# Mutating an antibody Fv against a spider zinc-finger protein

The target is the SPIN-DOC-like zinc-finger domain-containing protein of Araneus ventricosus.

Target sequence: MASGKKKRRTEEENREFNQDWTESFAFICNTDGLLTCLICHEKLGHNKKSNLERHFTTKHTQFADKYPTGDARKKAVDELQKNSQVPC

Starting Fv, with the heavy chain (HC) and light chain (LC) each numbered sequentially: VH: QVQLVQSGAEVKKPGASVKLSCKASGYTFTKHDMHWVRQAPGQSLEWLGWINPLLDLTQYSQKFQDRVTITRDTSARTSYMELSSLRSGDTAVYFCARLATIRGGVYLDYWGKGTLVTVSS VL: DIQMTQSPDSLAVSLGERATINCKSSQSFPDSKNGKYDLAWYQQKPGQPPKVLIYWASRRESGVPDRFSASGSGTDFTLTISSLQAADVAVYYCHQSEYTPWTFGQGTKVEIK

Every structure and outcome here comes from a model's prediction rather than from an experiment.

## Design 1: HC L57→E and HC T101→Y

When HC L57→E and HC T101→Y are introduced into the starting design, predicted binding is greatly weakened. HC L57, in CDR-H2, originally rests against target Q62 and F63, while HC T101, in CDR-H3, only grazes N83. The mutant cannot be placed reliably, so its contacts are unknown. A charge beside a phenylalanine ring is a plausible cost, though the bulky tyrosine may share the blame.

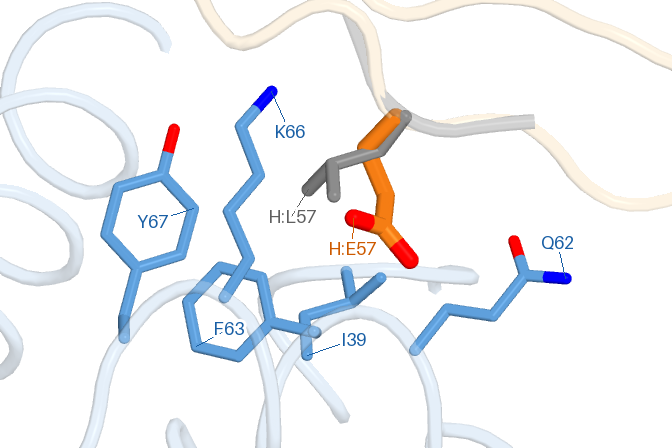
HC L57→E near target Q62, F63 and Y67, with the old side chain gray, the new one orange and target residues blue. In every panel, a dashed line is a polar contact in that particular model; only those that persist from model to model count as bonds in the text.

## Design 2: HC L55→P and HC L57→T

HC L55→P with HC L57→T renders the binder far less potent in the prediction. In the starting design, HC L55 of CDR-H2 nestles against target Y67, A76 and L80, and its backbone hydrogen-bonds to K66 and Y67. Again no dependable pose emerges. Proline lacks an amide hydrogen and restricts the backbone, so it may distort this loop, while threonine brings a hydroxyl to the spot beside F63.

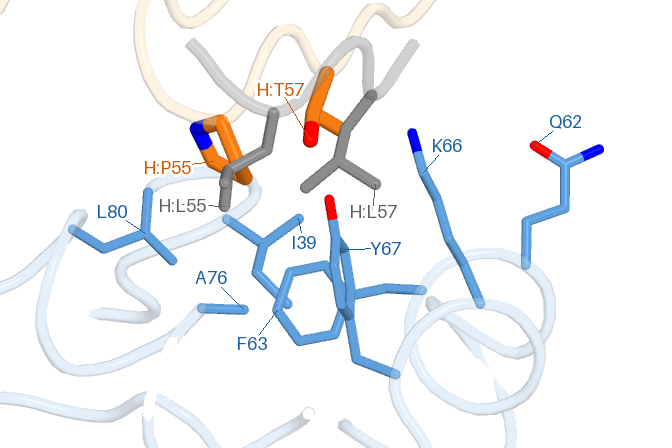
HC L55→P and HC L57→T with target F63, K66, Y67, A76 and L80.

## Design 3: HC T101→L and LC K33→S

HC T101→L with LC K33→S yields a binder expected to grip the target less firmly than the starting design. The leucine gives up a faint contact with target N83 and settles against H41. LC position 33, in CDR-L1, only skims target D32 as either lysine or serine. The contacts do not explain the drop, although removing a positive charge near an aspartate could contribute.

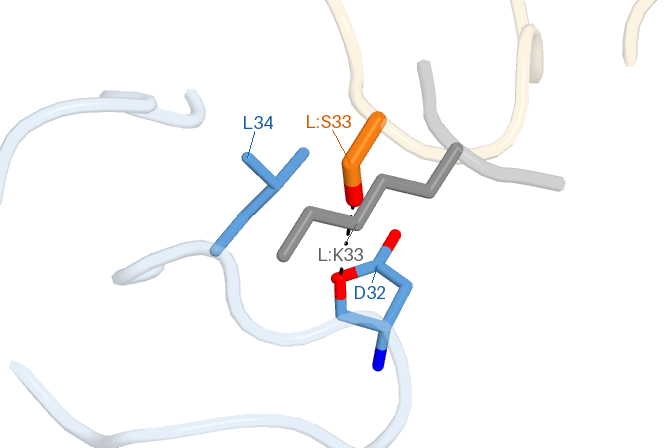
LC K33→S near target D32 and L34, with the old binder laid onto the new pose.

## Design 4: HC D33→Y and LC T100→L

The binder with HC D33→Y and LC T100→L is a stronger predicted hit than the starting design. HC D33, in CDR-H1, hardly reaches target I39 and H41. Tyrosine lies against both and hydrogen-bonds to the backbone of L38 and I39, suggesting that a long ring with a polar tip suits this loop.

In CDR-L3, LC T100→L sacrifices a hydrogen bond to target E42, while neighboring LC Y99 comes to rest on that residue. LC N34 also loses its bond to the target T31 backbone. Both mutations are carried forward.

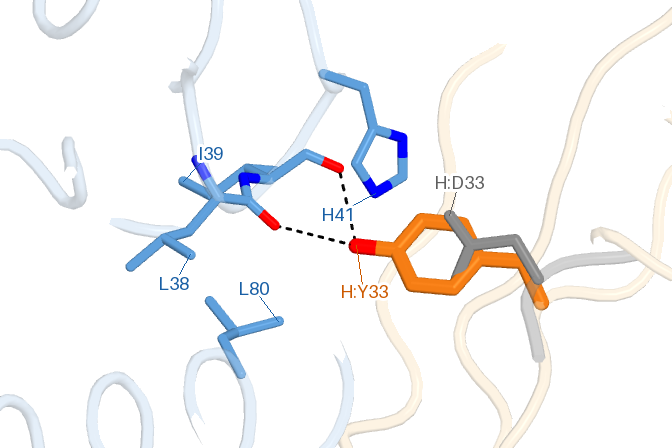
HC D33→Y with target L38, I39, H41 and L80.

## Design 5: HC T58→L and LC E98→K

Predicted affinity for the variant with HC T58→L and LC E98→K falls steeply from the best design so far. HC T58, in CDR-H2, bonds to target Q62 through both backbone and hydroxyl, and leucine keeps only the backbone bond. In CDR-L3, LC K98 retains a hydrogen bond to the target K43 backbone but loses the glutamate's packing against E42 and K43, perhaps because the two lysines repel. CDR-L1 also loses contacts with target D32 and L34.

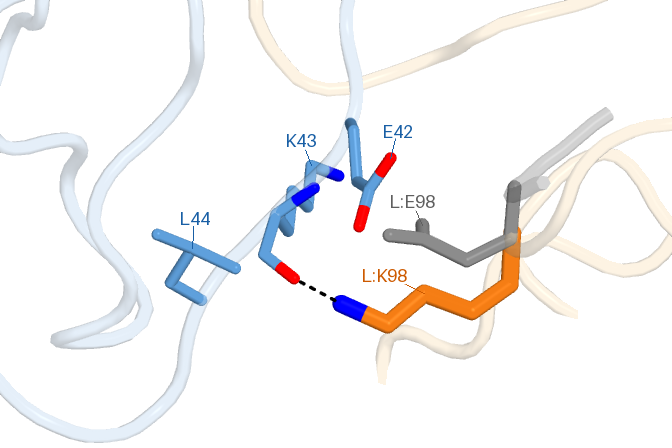
LC E98→K with target E42, K43 and L44.

## Design 6: HC L54→G and HC L99→I

When HC L54→G and HC L99→I enter the best design so far, predicted binding is essentially unchanged. Glycine removes the CDR-H2 side chain that leans on target E79, and HC position 99, in CDR-H3, remains at the fringe of H41. Leucine against a charged glutamate is probably worth little. Neither mutation is kept.

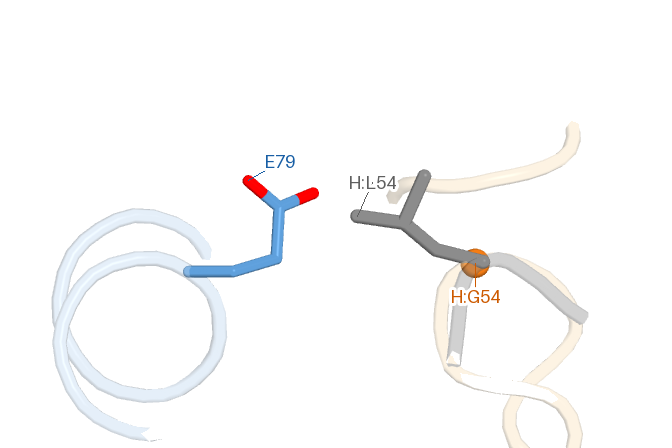
HC L54→G beside target E79.

## Design 7: HC L57→A and LC E98→L

HC L57→A with LC E98→L lowers modelled potency relative to the best design so far. There, HC L57 sits against target F63 and Y67, whereas alanine scarcely reaches F63, and HC T58 loses its backbone bond to Q62. LC L98 still contacts target K43 but loses the bond to its backbone and the packing on E42. Alanine may be too small for the aromatic patch, but either mutation could be responsible.

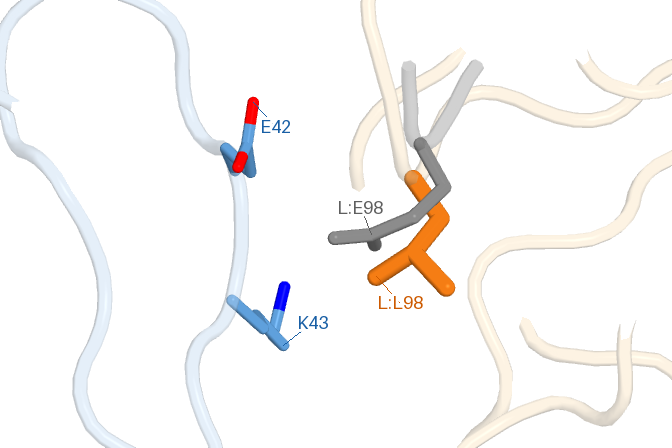
LC E98→L with target E42 and K43.

## Design 8: HC Y33→S and HC L55→F

HC Y33→S with HC L55→F gives a binder predicted to hold the target far less firmly than the best design so far. No trustworthy pose is found. Serine is presumably too short to replace the tyrosine at target L38, I39 and H41, and phenylalanine may crowd the space among Y67, A76 and L80. With both anchors altered, their effects cannot be separated.

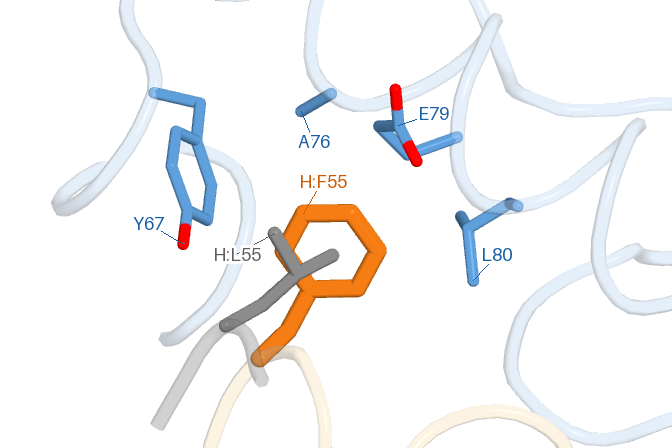
HC L55→F among target Y67, A76, E79 and L80.

## Design 9: HC G104→Y and LC Y99→S

The binder with HC G104→Y and LC Y99→S is predicted to be a stronger hit than the best design so far. HC G104, in CDR-H3, brushes target S84 and V86, yet the tyrosine finds no stable partner. LC S99 largely gives up its predecessor's contact with target E42, and LC E98 lets go of K43. The one gain is HC T101 against target Q85. These contacts do not readily explain the improvement, though CDR-H3 may have settled differently. Both mutations are carried forward.

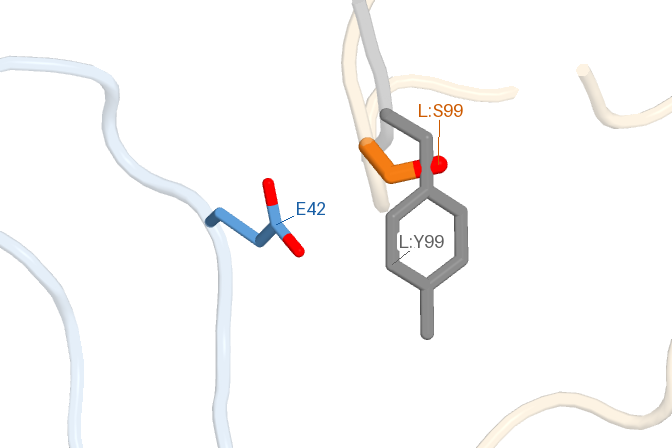
LC Y99→S beside target E42.

## Design 10: HC L57→V and LC E98→M

Predicted affinity for the variant with HC L57→V and LC E98→M rises above the best design so far. Valine keeps the contact with target F63 and drops the one with Q62, which now hydrogen-bonds to the HC T58 side chain. A compact nonpolar residue may cover the ring while leaving room for that bond. LC position 98 touches target E42 and K43 only lightly, before and after. Both mutations are carried forward.

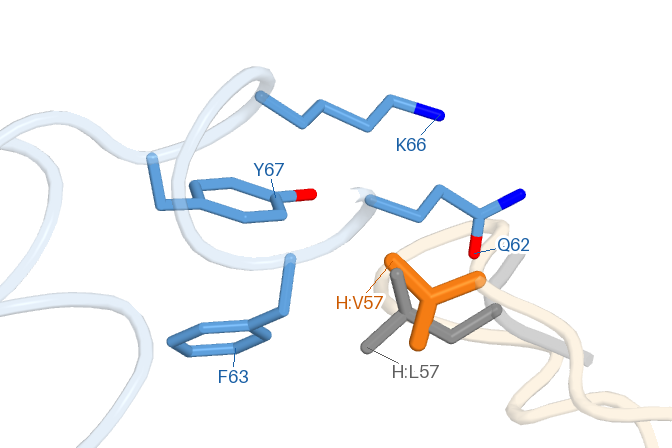
HC L57→V with target Q62, F63, K66 and Y67.

## Design 11: HC Y33→S and LC M98→E

When HC Y33→S and LC M98→E are introduced into the best design so far, modelled binding weakens sharply. Serine loses the tyrosine's bonds to the target L38 and I39 backbone and its packing on I39, H41 and L80. LC position 98 stays peripheral, making the tyrosine's removal the likelier cause. HC R103 also loses its backbone bond with target S84. New contacts from HC Q59 to target K59 and LC S99 to E42 do not compensate.

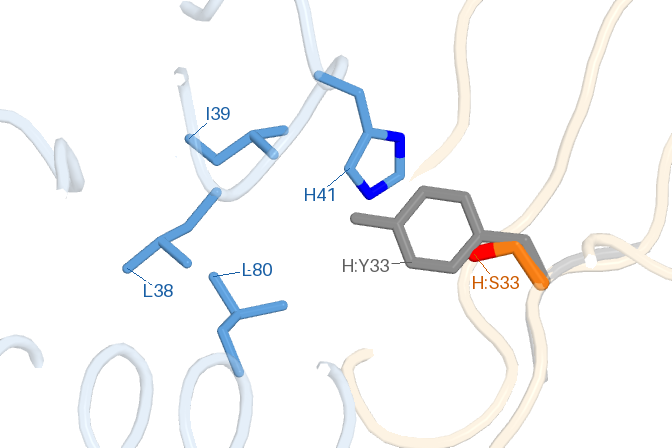
HC Y33→S with target L38, I39, H41 and L80.

## Design 12: HC L54→H and HC R103→N

HC L54→H with HC R103→N makes the binder less potent, by prediction, than the best design so far. Histidine rests on target E79 as leucine does. In CDR-H3, asparagine keeps the arginine's contact with target Q85 but loses the backbone-to-backbone hydrogen bond with S84. A side chain can affect such a bond by changing the loop's preferred shape, which may be happening here.

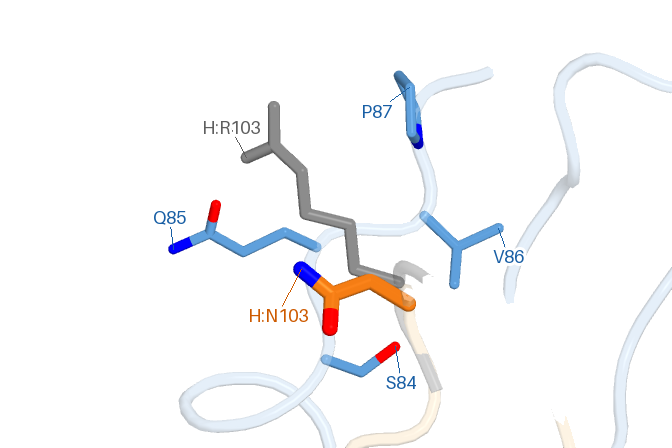
HC R103→N with target S84, Q85, V86 and P87.

## Design 13: HC L54→A and HC L99→Y

HC L54→A with HC L99→Y yields a binder with a much looser predicted grip than the best design so far. Alanine still touches target E79, and the tyrosine turns a faint contact with H41 into packing and a hydrogen bond. HC L55 gains contact with target E79, and HC Q59 bonds to K59 and H60.

However, HC T101 leaves target Q85 and HC R103 loses its bond with S84. Since design 6 tolerates glycine at HC position 54, the likelier cause is the large tyrosine displacing CDR-H3. Extra contacts need not make a better design.

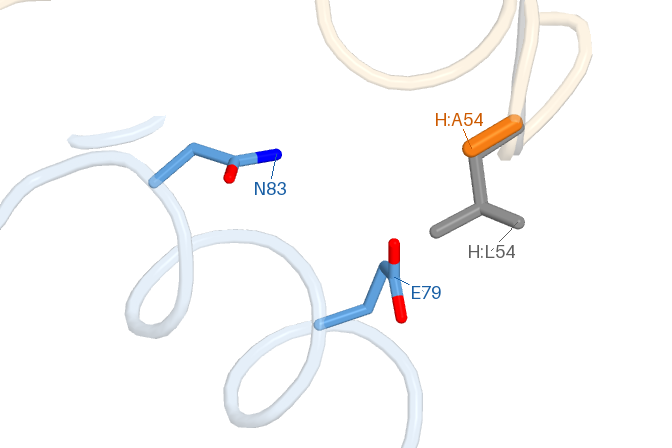
HC L54→A near target E79 and N83.

## Design 14: HC K31→H and LC L100→W

The binder with HC K31→H and LC L100→W is a weaker computed hit than the best design so far. In CDR-H1, histidine mostly loses the lysine's contact with target N83. Tryptophan presses against target C40, which leucine only approaches, but the CDR-H3 contacts from HC T101 to Q85 and HC R103 to S84 disappear again. Either mutation might shift how the Fv sits.

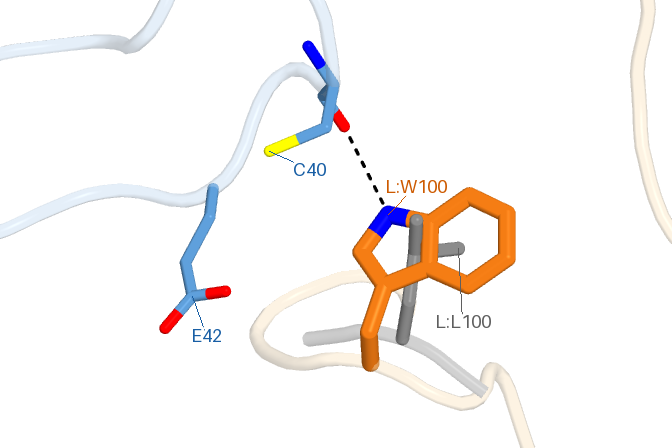
LC L100→W with target C40 and E42.

## Design 15: HC Y33→F and LC S97→N

Predicted affinity for the variant with HC Y33→F and LC S97→N drops far below the best design so far. Phenylalanine preserves the packing on target I39, H41 and L80 but has no hydroxyl to bond to the L38 and I39 backbone. LC N97, in CDR-L3, loses only a glancing contact with target H41, and HC T101 slips off Q85. The missing hydroxyl is the most plausible cause, though it is not tested alone.

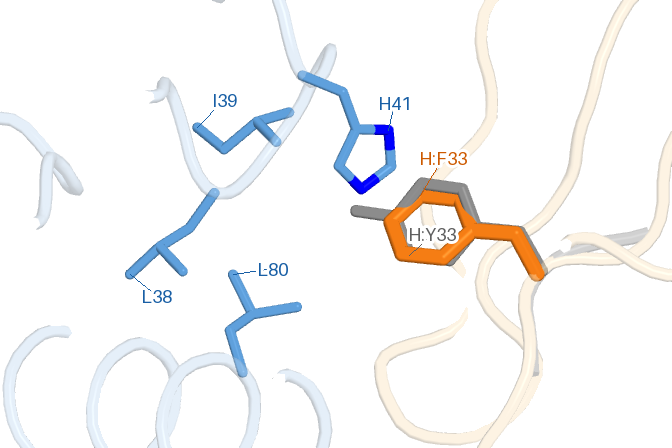
HC Y33→F with target L38, I39, H41 and L80.

## The final design

Design 10 is the best overall, with a confidently modelled interface and far better predicted binding than the start. It carries HC D33→Y, HC L57→V, HC G104→Y, LC E98→M, LC Y99→S and LC T100→L.

Final sequence: VH: QVQLVQSGAEVKKPGASVKLSCKASGYTFTKHYMHWVRQAPGQSLEWLGWINPLLDVTQYSQKFQDRVTITRDTSARTSYMELSSLRSGDTAVYFCARLATIRYGVYLDYWGKGTLVTVSS VL: DIQMTQSPDSLAVSLGERATINCKSSQSFPDSKNGKYDLAWYQQKPGQPPKVLIYWASRRESGVPDRFSASGSGTDFTLTISSLQAADVAVYYCHQSMSLPWTFGQGTKVEIK

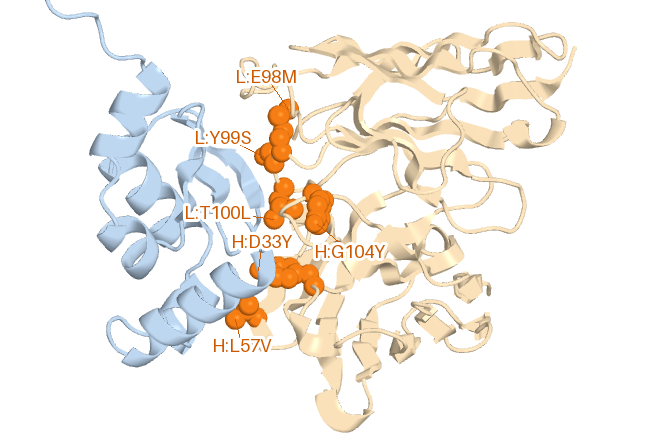
The whole final complex, with the target pale blue, the binder pale orange and side chains that differ from the start as orange spheres.

## What this target wants from a binder

Mutations come in pairs throughout, so preferences at single positions are inferences. Most consistently, the predictions favor tyrosine at HC position 33, with its ring against target I39, H41 and L80 and its hydroxyl at the L38 and I39 backbone. HC W50 and HC V106 add nonpolar cover over target I39, C40 and H41.

In CDR-H2, they favor aliphatic side chains on the target's hydrophobic patch: HC L55 against Y67, A76 and L80, and HC V57 against F63. Polar partners flank these, with HC D56 forming a salt bridge to target K66 and HC T58 hydrogen-bonding to Q62. HC position 54 appears to matter less.

They also favor keeping CDR-H3, through HC T101, HC I102 and HC R103, along target S84 to V86. The light chain supplies a salt bridge from LC D38 to target K43 and CDR-L1 packing on D32 and L34, while close CDR-L3 contact with E42 seems dispensable.

The predictions argue against serine or phenylalanine at HC 33, proline or phenylalanine at HC 55, polar or very small residues at HC 57, and lysine at LC 98. They also discourage large aromatics at HC 99 or LC 100, where new local contacts coincide with CDR-H3 losing its hold on target S84 and Q85.